Interviewer: One bare phenylalanine, on an exposed strand of the target, seems to draw half the binder toward it. What are we looking at?

Designer: The target is the Obg domain of GTPase Obg from Mycolicibacterium paratuberculosis, and the binder is a 65-residue minibinder. Everything we discuss, the structures and the outcomes alike, is a model's computed prediction of binding, not a measurement.

Interviewer: Here are the two starting sequences.
Target: PRFVDRVVIHARAGSGGNGCASVHREKFKPLGGPDGGNGGRGGSIVFVVDPQVHTLLDFHFHPHISAPSGKQGMGNNRDGAAGADLEVKVPDGTVVLDENGRLLADLVGAGTRFEAAAGGRGGLGNAALASRARKAPGFALLGEPGETRELTLELKTV
Starting binder: LFKEFPNPEDFYDSAEDAREVFKESKEKLKEYFKDKMNEFAKKVLKDLDELKNRIVKKLEEREKQ

Structure prediction before any mutation:
């Protein structure tokens, strides 16, 4: 008979960084324009099949995985850095289920990839939102939260 | 869903100017979200309309005085 190794994990993708609302003010340019930069995107969590990984044991010890968020935008048109994606190695044949038991993926074959949780979109700075006449809106867009997922990983073992 | 300057109505010359700027901002946001119009994007567009209405109302009241 086959045994099923099963683990519930909590994946948190990174949020997008907030856009910056700023106005560049120069002594000799009274019509200074918006200069807030965009936030960086959040990192995604990506499962990657690695044939040299044979168990889900690491997930039993470390069931909470997270990817970094993007950084916020800054003045002087400086965008925030993106958060790095987190690649998480899983055994060949790992099955991914959502919190309701619905099959999300059956990960077969070396190098097979599955985005388990999507990073959030970076926010927009007021420079990106400015009108054609360089009129600053008085606001910037905040970053999108990253996905959070409760996932069940299953692996049949013998 | 937006970070605002203090007194954001002061960024506009008139209610009509504000309407034009918000129209352009809305178009930029629609383009930014065109590949994925998820619930976050829908909320952003709704909040933008609400922000526009608030600022336009303040400007119209100021113009009546």
Which residue is that phenylalanine?

Designer: The target's F139. In the starting model the binder's F2, F22, L48 and L51 all rest against it. The binder's first strand also runs beside it, with the backbones of L1 and K3 hydrogen-bonded to the backbones of the target's L142 and A140. Around this greasy center lie charged and polar neighbors: the target's R121, K135 and E144, and the loop around G138.

Interviewer: The first trial pairs V21→Q with V44→L. What do the old residues do?

Designer: V21, early in helix 1, only grazes the target's S131. V44, in helix 2, sits against the target's L141. With both changes, predicted affinity decreases, so the parent sequence stays as it is. Q21 now lies along the target's K135, and L44 keeps the contact with L141. The contacts don't explain the loss, and the pair doesn't show which change is responsible.

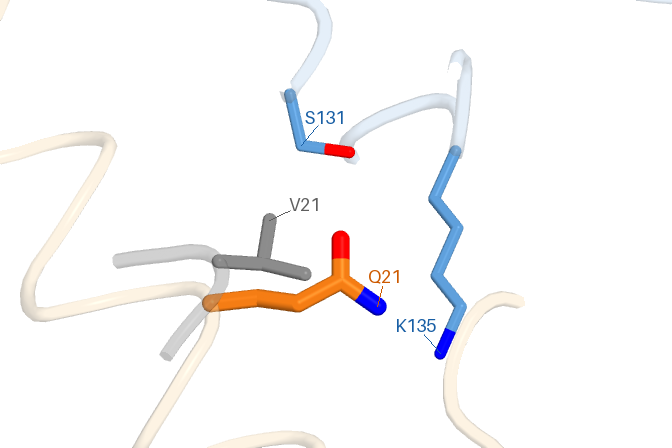
Close-up of V21→Q, with the old side chain in gray, the new one in orange and the target's S131 and K135 in blue. These views use one predicted model apiece and draw its polar contacts as dashes; the text goes by what most predictions agree on, which may be fewer bonds.

Interviewer: Next come S25→L and F40→L, one in each helix.

Designer: S25's side chain hydrogen-bonds to the backbone of the target's L129, while F40 covers the target's G143, E144 and P145. Predicted affinity decreases sharply, and the parent sequence is kept. The model finds no placement it trusts, so there are no new contacts to read. One possible reason is that leucine at 25 cannot make serine's side-chain hydrogen bond, but the two changes are not separated.

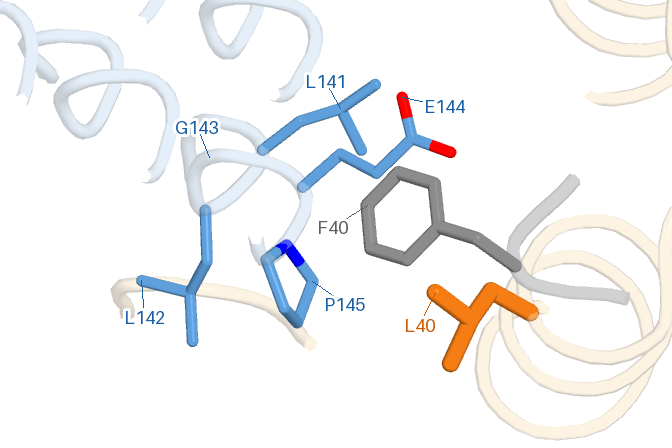
Close-up of F40→L beside the target's L141, L142, G143, E144 and P145.

Interviewer: Then F33→D, alone. An acid facing an arginine sounds attractive.

Designer: F33, in helix 1, lays its ring against the target's R121. With aspartate there, predicted affinity decreases, and the change is dropped. D33 does form a salt bridge with R121, and the binder's Y12 gains contact with the target's P137. The likely reason is that the new charge pair doesn't repay the loss of the large aromatic surface.

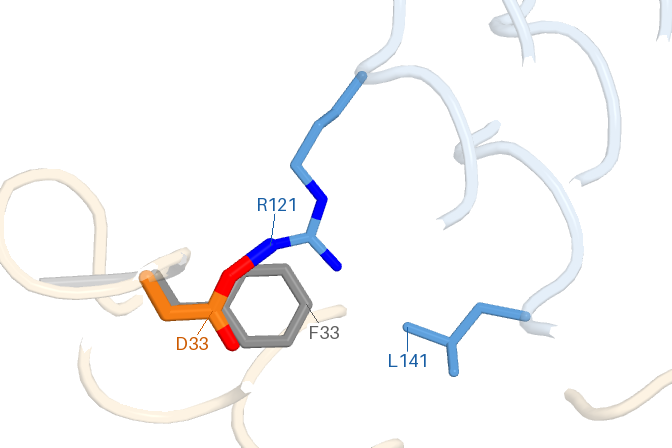
Close-up of F33→D near the target's R121 and L141.

Interviewer: The next trial joins Y32→Q and L48→M. What is at stake?

Designer: Y32, in helix 1, is busy. Its ring touches the target's R121, L124 and L141, its side chain hydrogen-bonds to the backbone of G122, and its own backbone bonds to R121. L48, in helix 2, rests on F139. Predicted affinity decreases, so neither change is carried forward. Q32 keeps only L124, while M48 still reaches F139. The thinner set of contacts at 32 probably matters, though this pair alone can't prove it.

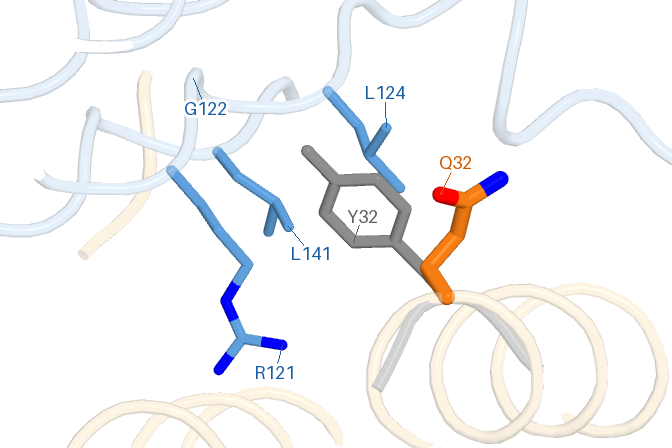
Close-up of Y32→Q with the target's R121, G122, L124 and L141.

Interviewer: Now Y32→W, by itself. That keeps an aromatic ring in the same place.

Designer: It does, yet predicted affinity decreases again, and Y32 stays in the parent sequence. W32 touches R121, G122, L124 and L141 and keeps the backbone bond to R121. What disappears is the side-chain hydrogen bond to G122's backbone. The inference is that tyrosine's hydroxyl counts here as well as its ring.

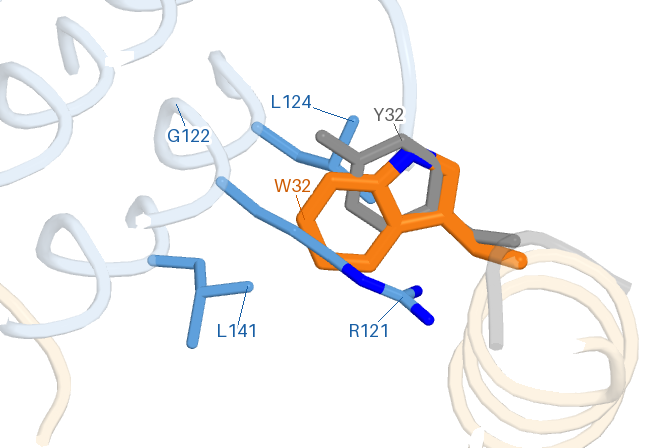
Close-up of Y32→W with the target's R121, G122, L124 and L141.

Interviewer: L1→R plus F40→H follows. Position 1 is at the very start of the chain.

Designer: And L1 works through its backbone, bonded to the backbone of the target's L142. F40 still covers G143, E144 and P145. Predicted affinity stays about the same, which is not enough to replace the parent sequence. R1 keeps the backbone bond, as a backbone contact can when the side chain changes. H40 touches only E144, and the binder's N38 loses its hydrogen bond to that same residue. Any gain from one change could be hiding a cost from the other.

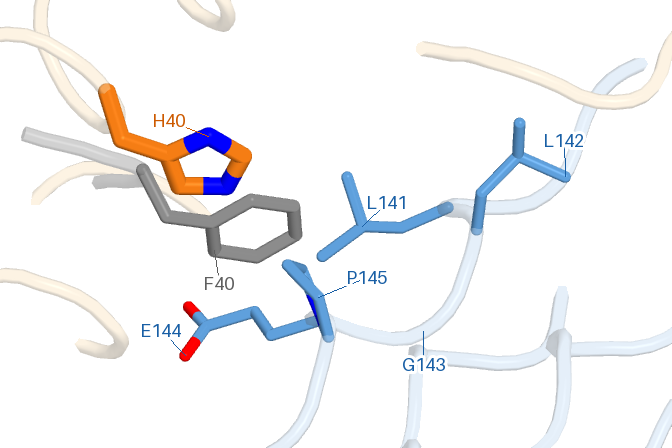
Close-up of F40→H beside the target's L141, L142, G143, E144 and P145.

Interviewer: What about E24→S with F40→A?

Designer: E24, in helix 1, touches the target's S131 and has both a salt bridge to R132 and a hydrogen bond to its backbone. F40 has the same contacts as before. Predicted affinity drops a long way, and both changes are left out. The model offers no reliable placement. Both new side chains are much smaller, so lost contact surface is a fair guess, but the blame can't be divided.

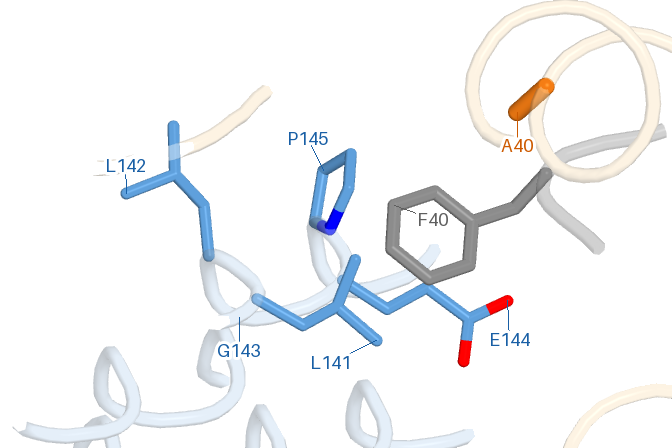
Close-up of F40→A beside the target's L141, L142, G143, E144 and P145.

Interviewer: F5→L is tried alone. What does that phenylalanine hold?

Designer: F5, in the loop after the first strand, reaches the target's A21, S22, V23 and G138, and its backbone bonds to G138's backbone. With leucine, predicted affinity increases, so L5 joins the parent sequence. Oddly, the contacts shrink: L5 keeps A21, G138 and the backbone bond, but S22 and V23 are lost, as is Y12's hydrogen bond to G138. The contact list doesn't explain the gain.

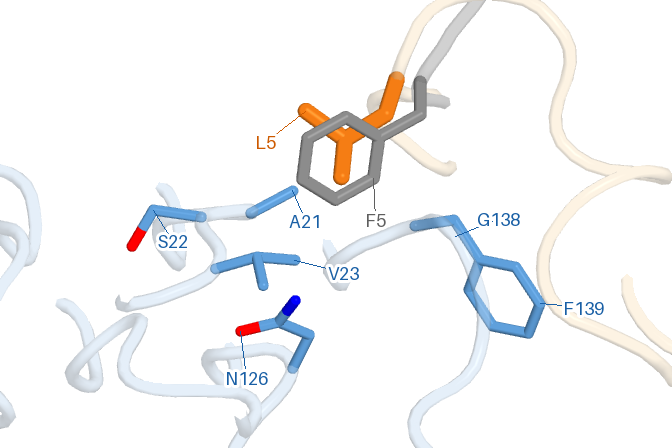
Close-up of F5→L near the target's A21, S22, V23, N126, G138 and F139.

Interviewer: Then D17→E, which keeps the charge and lengthens the side chain.

Designer: D17, at the start of helix 1, forms a salt bridge with the target's K135. Predicted affinity barely moves, and the parent sequence keeps its aspartate. E17 still lies against K135, but the salt bridge is no longer seen. That suggests the exact charge pairing at this spot adds little in the model.

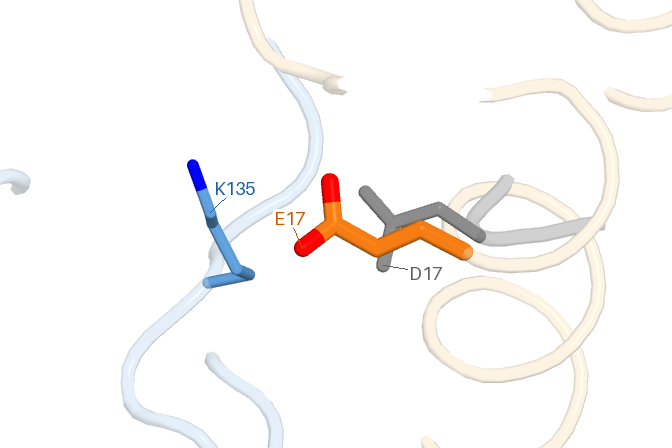
Close-up of D17→E facing the target's K135.

Interviewer: The next pair is L1→I and F22→W.

Designer: L1 again contributes its backbone bond to L142, and F22, in helix 1, sits on F139. Predicted affinity decreases, and both changes are set aside. I1 keeps the backbone bond. W22 stays on F139 and adds the target's P137, so it touches more and still the design fares worse. The contacts give no reason, and the two changes remain tangled.

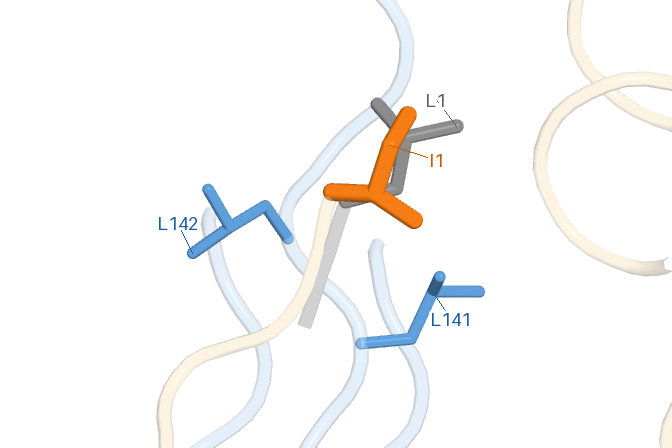
Close-up of L1→I at the target's L141 and L142.

Interviewer: D17→Q with N38→I: both replace polar residues that meet charged ones.

Designer: Yes, D17 pairs with the target's K135, and N38, in the loop between the helices, hydrogen-bonds to E144. Predicted affinity falls steeply, and the parent sequence is unchanged. No dependable placement comes out. Isoleucine's side chain cannot hydrogen-bond to E144, which may be part of the problem, but Q17 arrives at the same time.

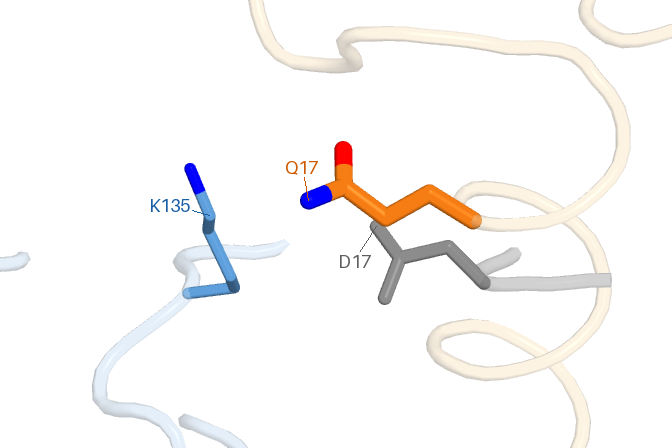
Close-up of D17→Q facing the target's K135.

Interviewer: Position 38 returns in F11→L plus N38→D. This puts an acid near E144, another acid.

Designer: At this stage F11, in the loop before helix 1, touches the target's V23 and G138, and N38 still bonds to E144. Predicted affinity increases by a large margin, and both changes enter the parent sequence. L11 makes only light contact with the target's L31, A136, P137 and G138. D38 sits close to E144, a like charge, but forms a salt bridge with R121. That opposite-charge pairing may help, though the trial doesn't say how the credit is shared.

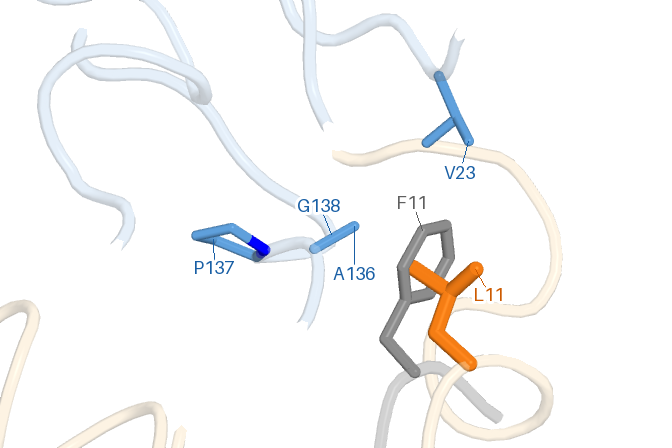
Close-up of F11→L near the target's V23, A136, P137 and G138.

Interviewer: Now P8→N and E24→L.

Designer: P8, in the loop after the first strand, hardly meets the target's G138. E24 now touches S131 and hydrogen-bonds to it, its salt bridge to R132 having gone in the previous trial. Predicted affinity increases, and both changes are carried forward. N8 sits more firmly against G138. L24 keeps contact with S131 without the hydrogen bond. The fuller contact at 8 may contribute, but neither change is tested alone.

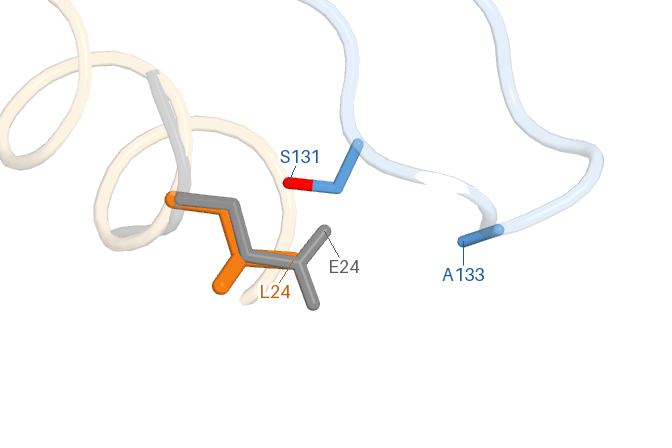
Close-up of E24→L near the target's S131 and A133.

Interviewer: F2→M goes straight to the center of the site.

Designer: F2, in the first strand, spreads over the target's F139, A140 and L141. With methionine, predicted affinity decreases sharply, so F2 stays. M2 holds on to F139 but loses A140 and L141. This is a single change, so the loss belongs to it, and the likely reason is the missing breadth of the aromatic ring.

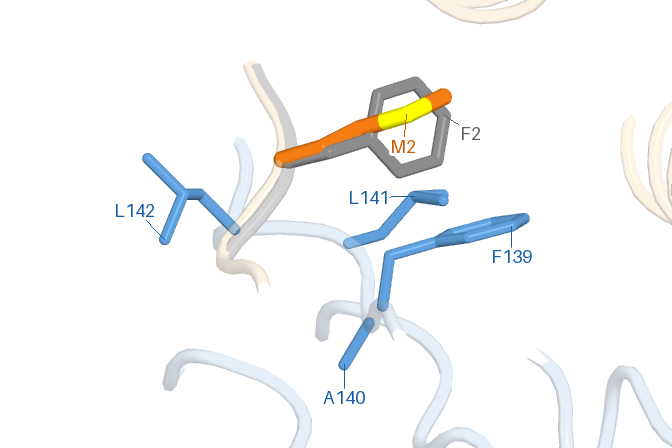
Close-up of F2→M against the target's F139, A140, L141 and L142.

Interviewer: And Y32→G, which removes the side chain altogether?

Designer: In the current parent sequence, Y32 hydrogen-bonds to G122's backbone and touches L124. Predicted affinity drops heavily, and the tyrosine is kept. G32 has no lasting contact with the target. Glycine has neither ring nor hydroxyl, which fits what the tryptophan and glutamine trials show here.

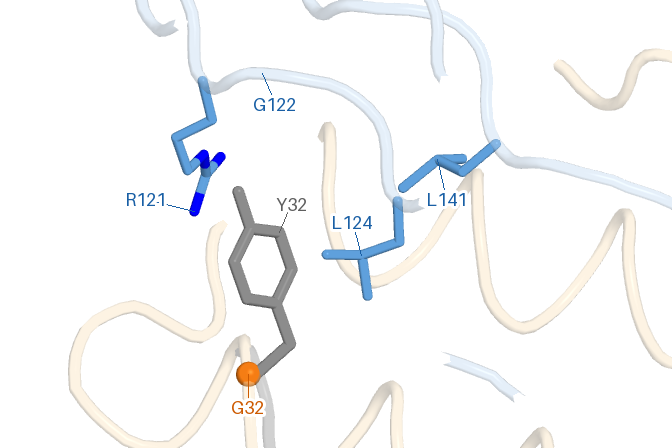
Close-up of Y32→G with the target's R121, G122, L124 and L141.

Interviewer: F22→P is next, in the middle of a helix.

Designer: F22 is one of the residues resting on F139. Predicted affinity collapses, and the change is rejected. The model gives no placement worth reading. Proline tends to break helices and also lacks the aromatic ring, so either effect, or both, could be at work.

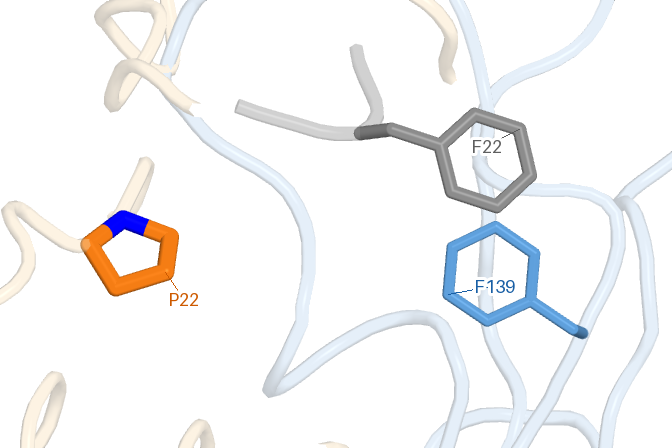
Close-up of F22→P, with the variant laid onto the earlier design's pose, at the target's F139.

Interviewer: V21→W and S25→V change two neighboring turns of helix 1.

Designer: V21 now touches the target's K135 and P137. S25 bonds to L129's backbone and also meets F139. Predicted affinity decreases sharply, and the parent sequence stands. W21 spreads over R134, K135, A136 and P137, and V25 touches L129 and F139, but serine's hydrogen bond is gone and L24 leaves S131. More contact at 21 clearly doesn't rescue the pair. The lost bond is a plausible cause, not an isolated one.

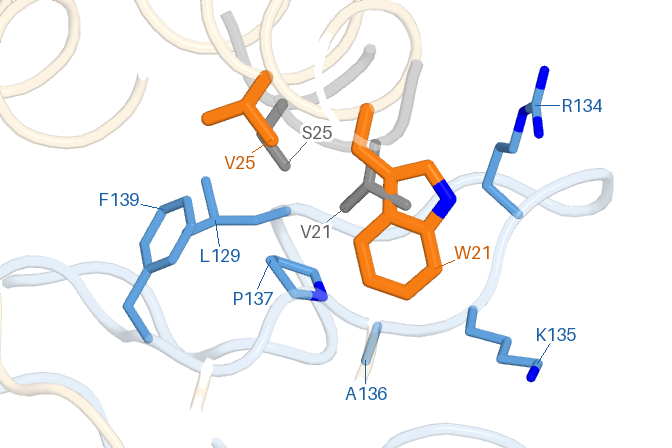
Close-up of V21→W and S25→V near the target's L129, R134, K135, A136, P137 and F139.

Interviewer: Next, N8→D with V21→L.

Designer: N8 rests on G138, and V21 on K135 and P137. Predicted affinity again falls far, and neither change is kept. D8 still touches G138, while L21 keeps K135 and loses P137. D17 even regains its salt bridge with K135. These modest shifts don't account for so large a drop.

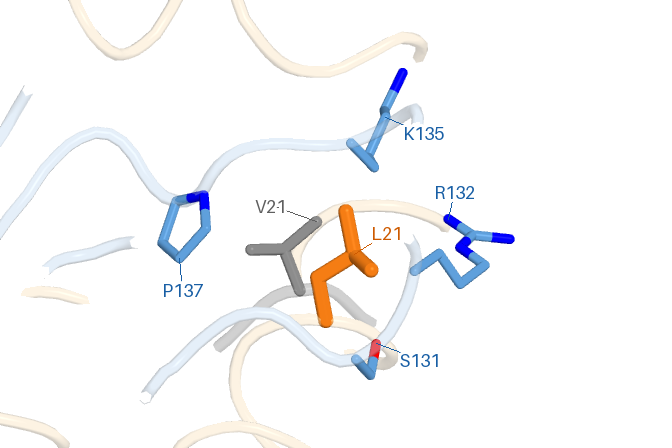
Close-up of V21→L near the target's S131, R132, K135 and P137.

Interviewer: And D38→N with L48→F?

Designer: D38 holds its salt bridge to R121 close to E144, and L48 sits on F139. Predicted affinity is essentially level, so the parent sequence is retained. N38 hydrogen-bonds to both R121 and E144, and F48 remains on F139. An uncharged side chain that can bond to both neighbors may be a fair substitute for the acid, though L48→F could be masking a difference.

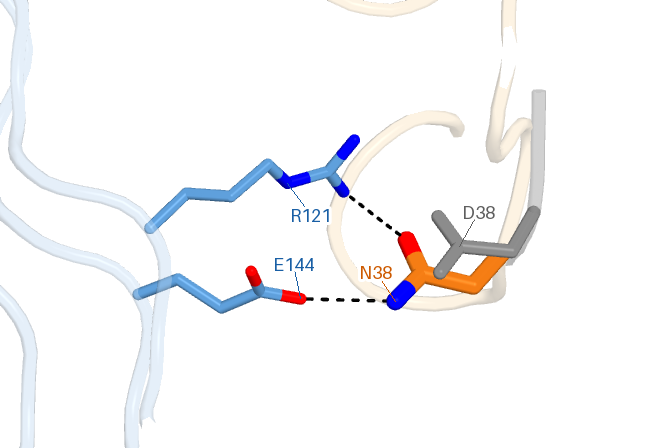
Close-up of D38→N between the target's R121 and E144.

Interviewer: So which sequence is best overall?

Designer: The parent sequence as it stands after P8→N and E24→L. It also carries F5→L, F11→L and N38→D, and its predicted affinity is far above the starting design's.
Best design: LFKELPNNEDLYDSAEDAREVFKLSKEKLKEYFKDKMDEFAKKVLKDLDELKNRIVKKLEEREKQ

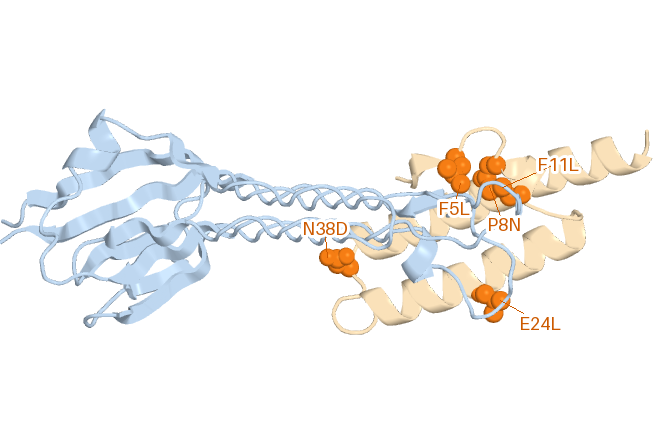
The whole final complex, with the target in pale blue, the binder in pale orange and the side chains that differ from the start as orange spheres.

Interviewer: What does this target want from a binder?

Designer: The predictions favor a greasy, partly aromatic core over the target's F139 and L141. Keep phenylalanine at 2, since methionine costs a lot. Keep it at 22 too: proline fails badly, and tryptophan appears only in a losing pair. Let the backbones at 1 and 3 line up with L142 and A140.

At 32, use tyrosine, which offers a ring for L124 and a hydroxyl for G122's backbone. Glutamine, tryptophan and glycine all do worse, though glutamine is tried only in a pair. At 33, an aromatic suits R121 better than an acid does.

Around G138, leucine at 5 is a clear predicted gain. Leucine at 11 and asparagine at 8 belong to winning pairs, so their own shares are unknown, as is that of leucine at 24 against S131. At 38, choose a side chain that can engage R121 beside E144: aspartate or asparagine looks suitable, while isoleucine appears only in a failed pair.

Treat 21 and 25 with caution. Every replacement there sits in a losing pair, so valine and serine are the safer choices. At 40, leucine and alanine share in large losses, while histidine is tolerated alongside L1→R. At 17, aspartate and glutamate look equivalent facing K135.

Above all, don't just count contacts. Several changes here touch more of the target and are still predicted to bind less well.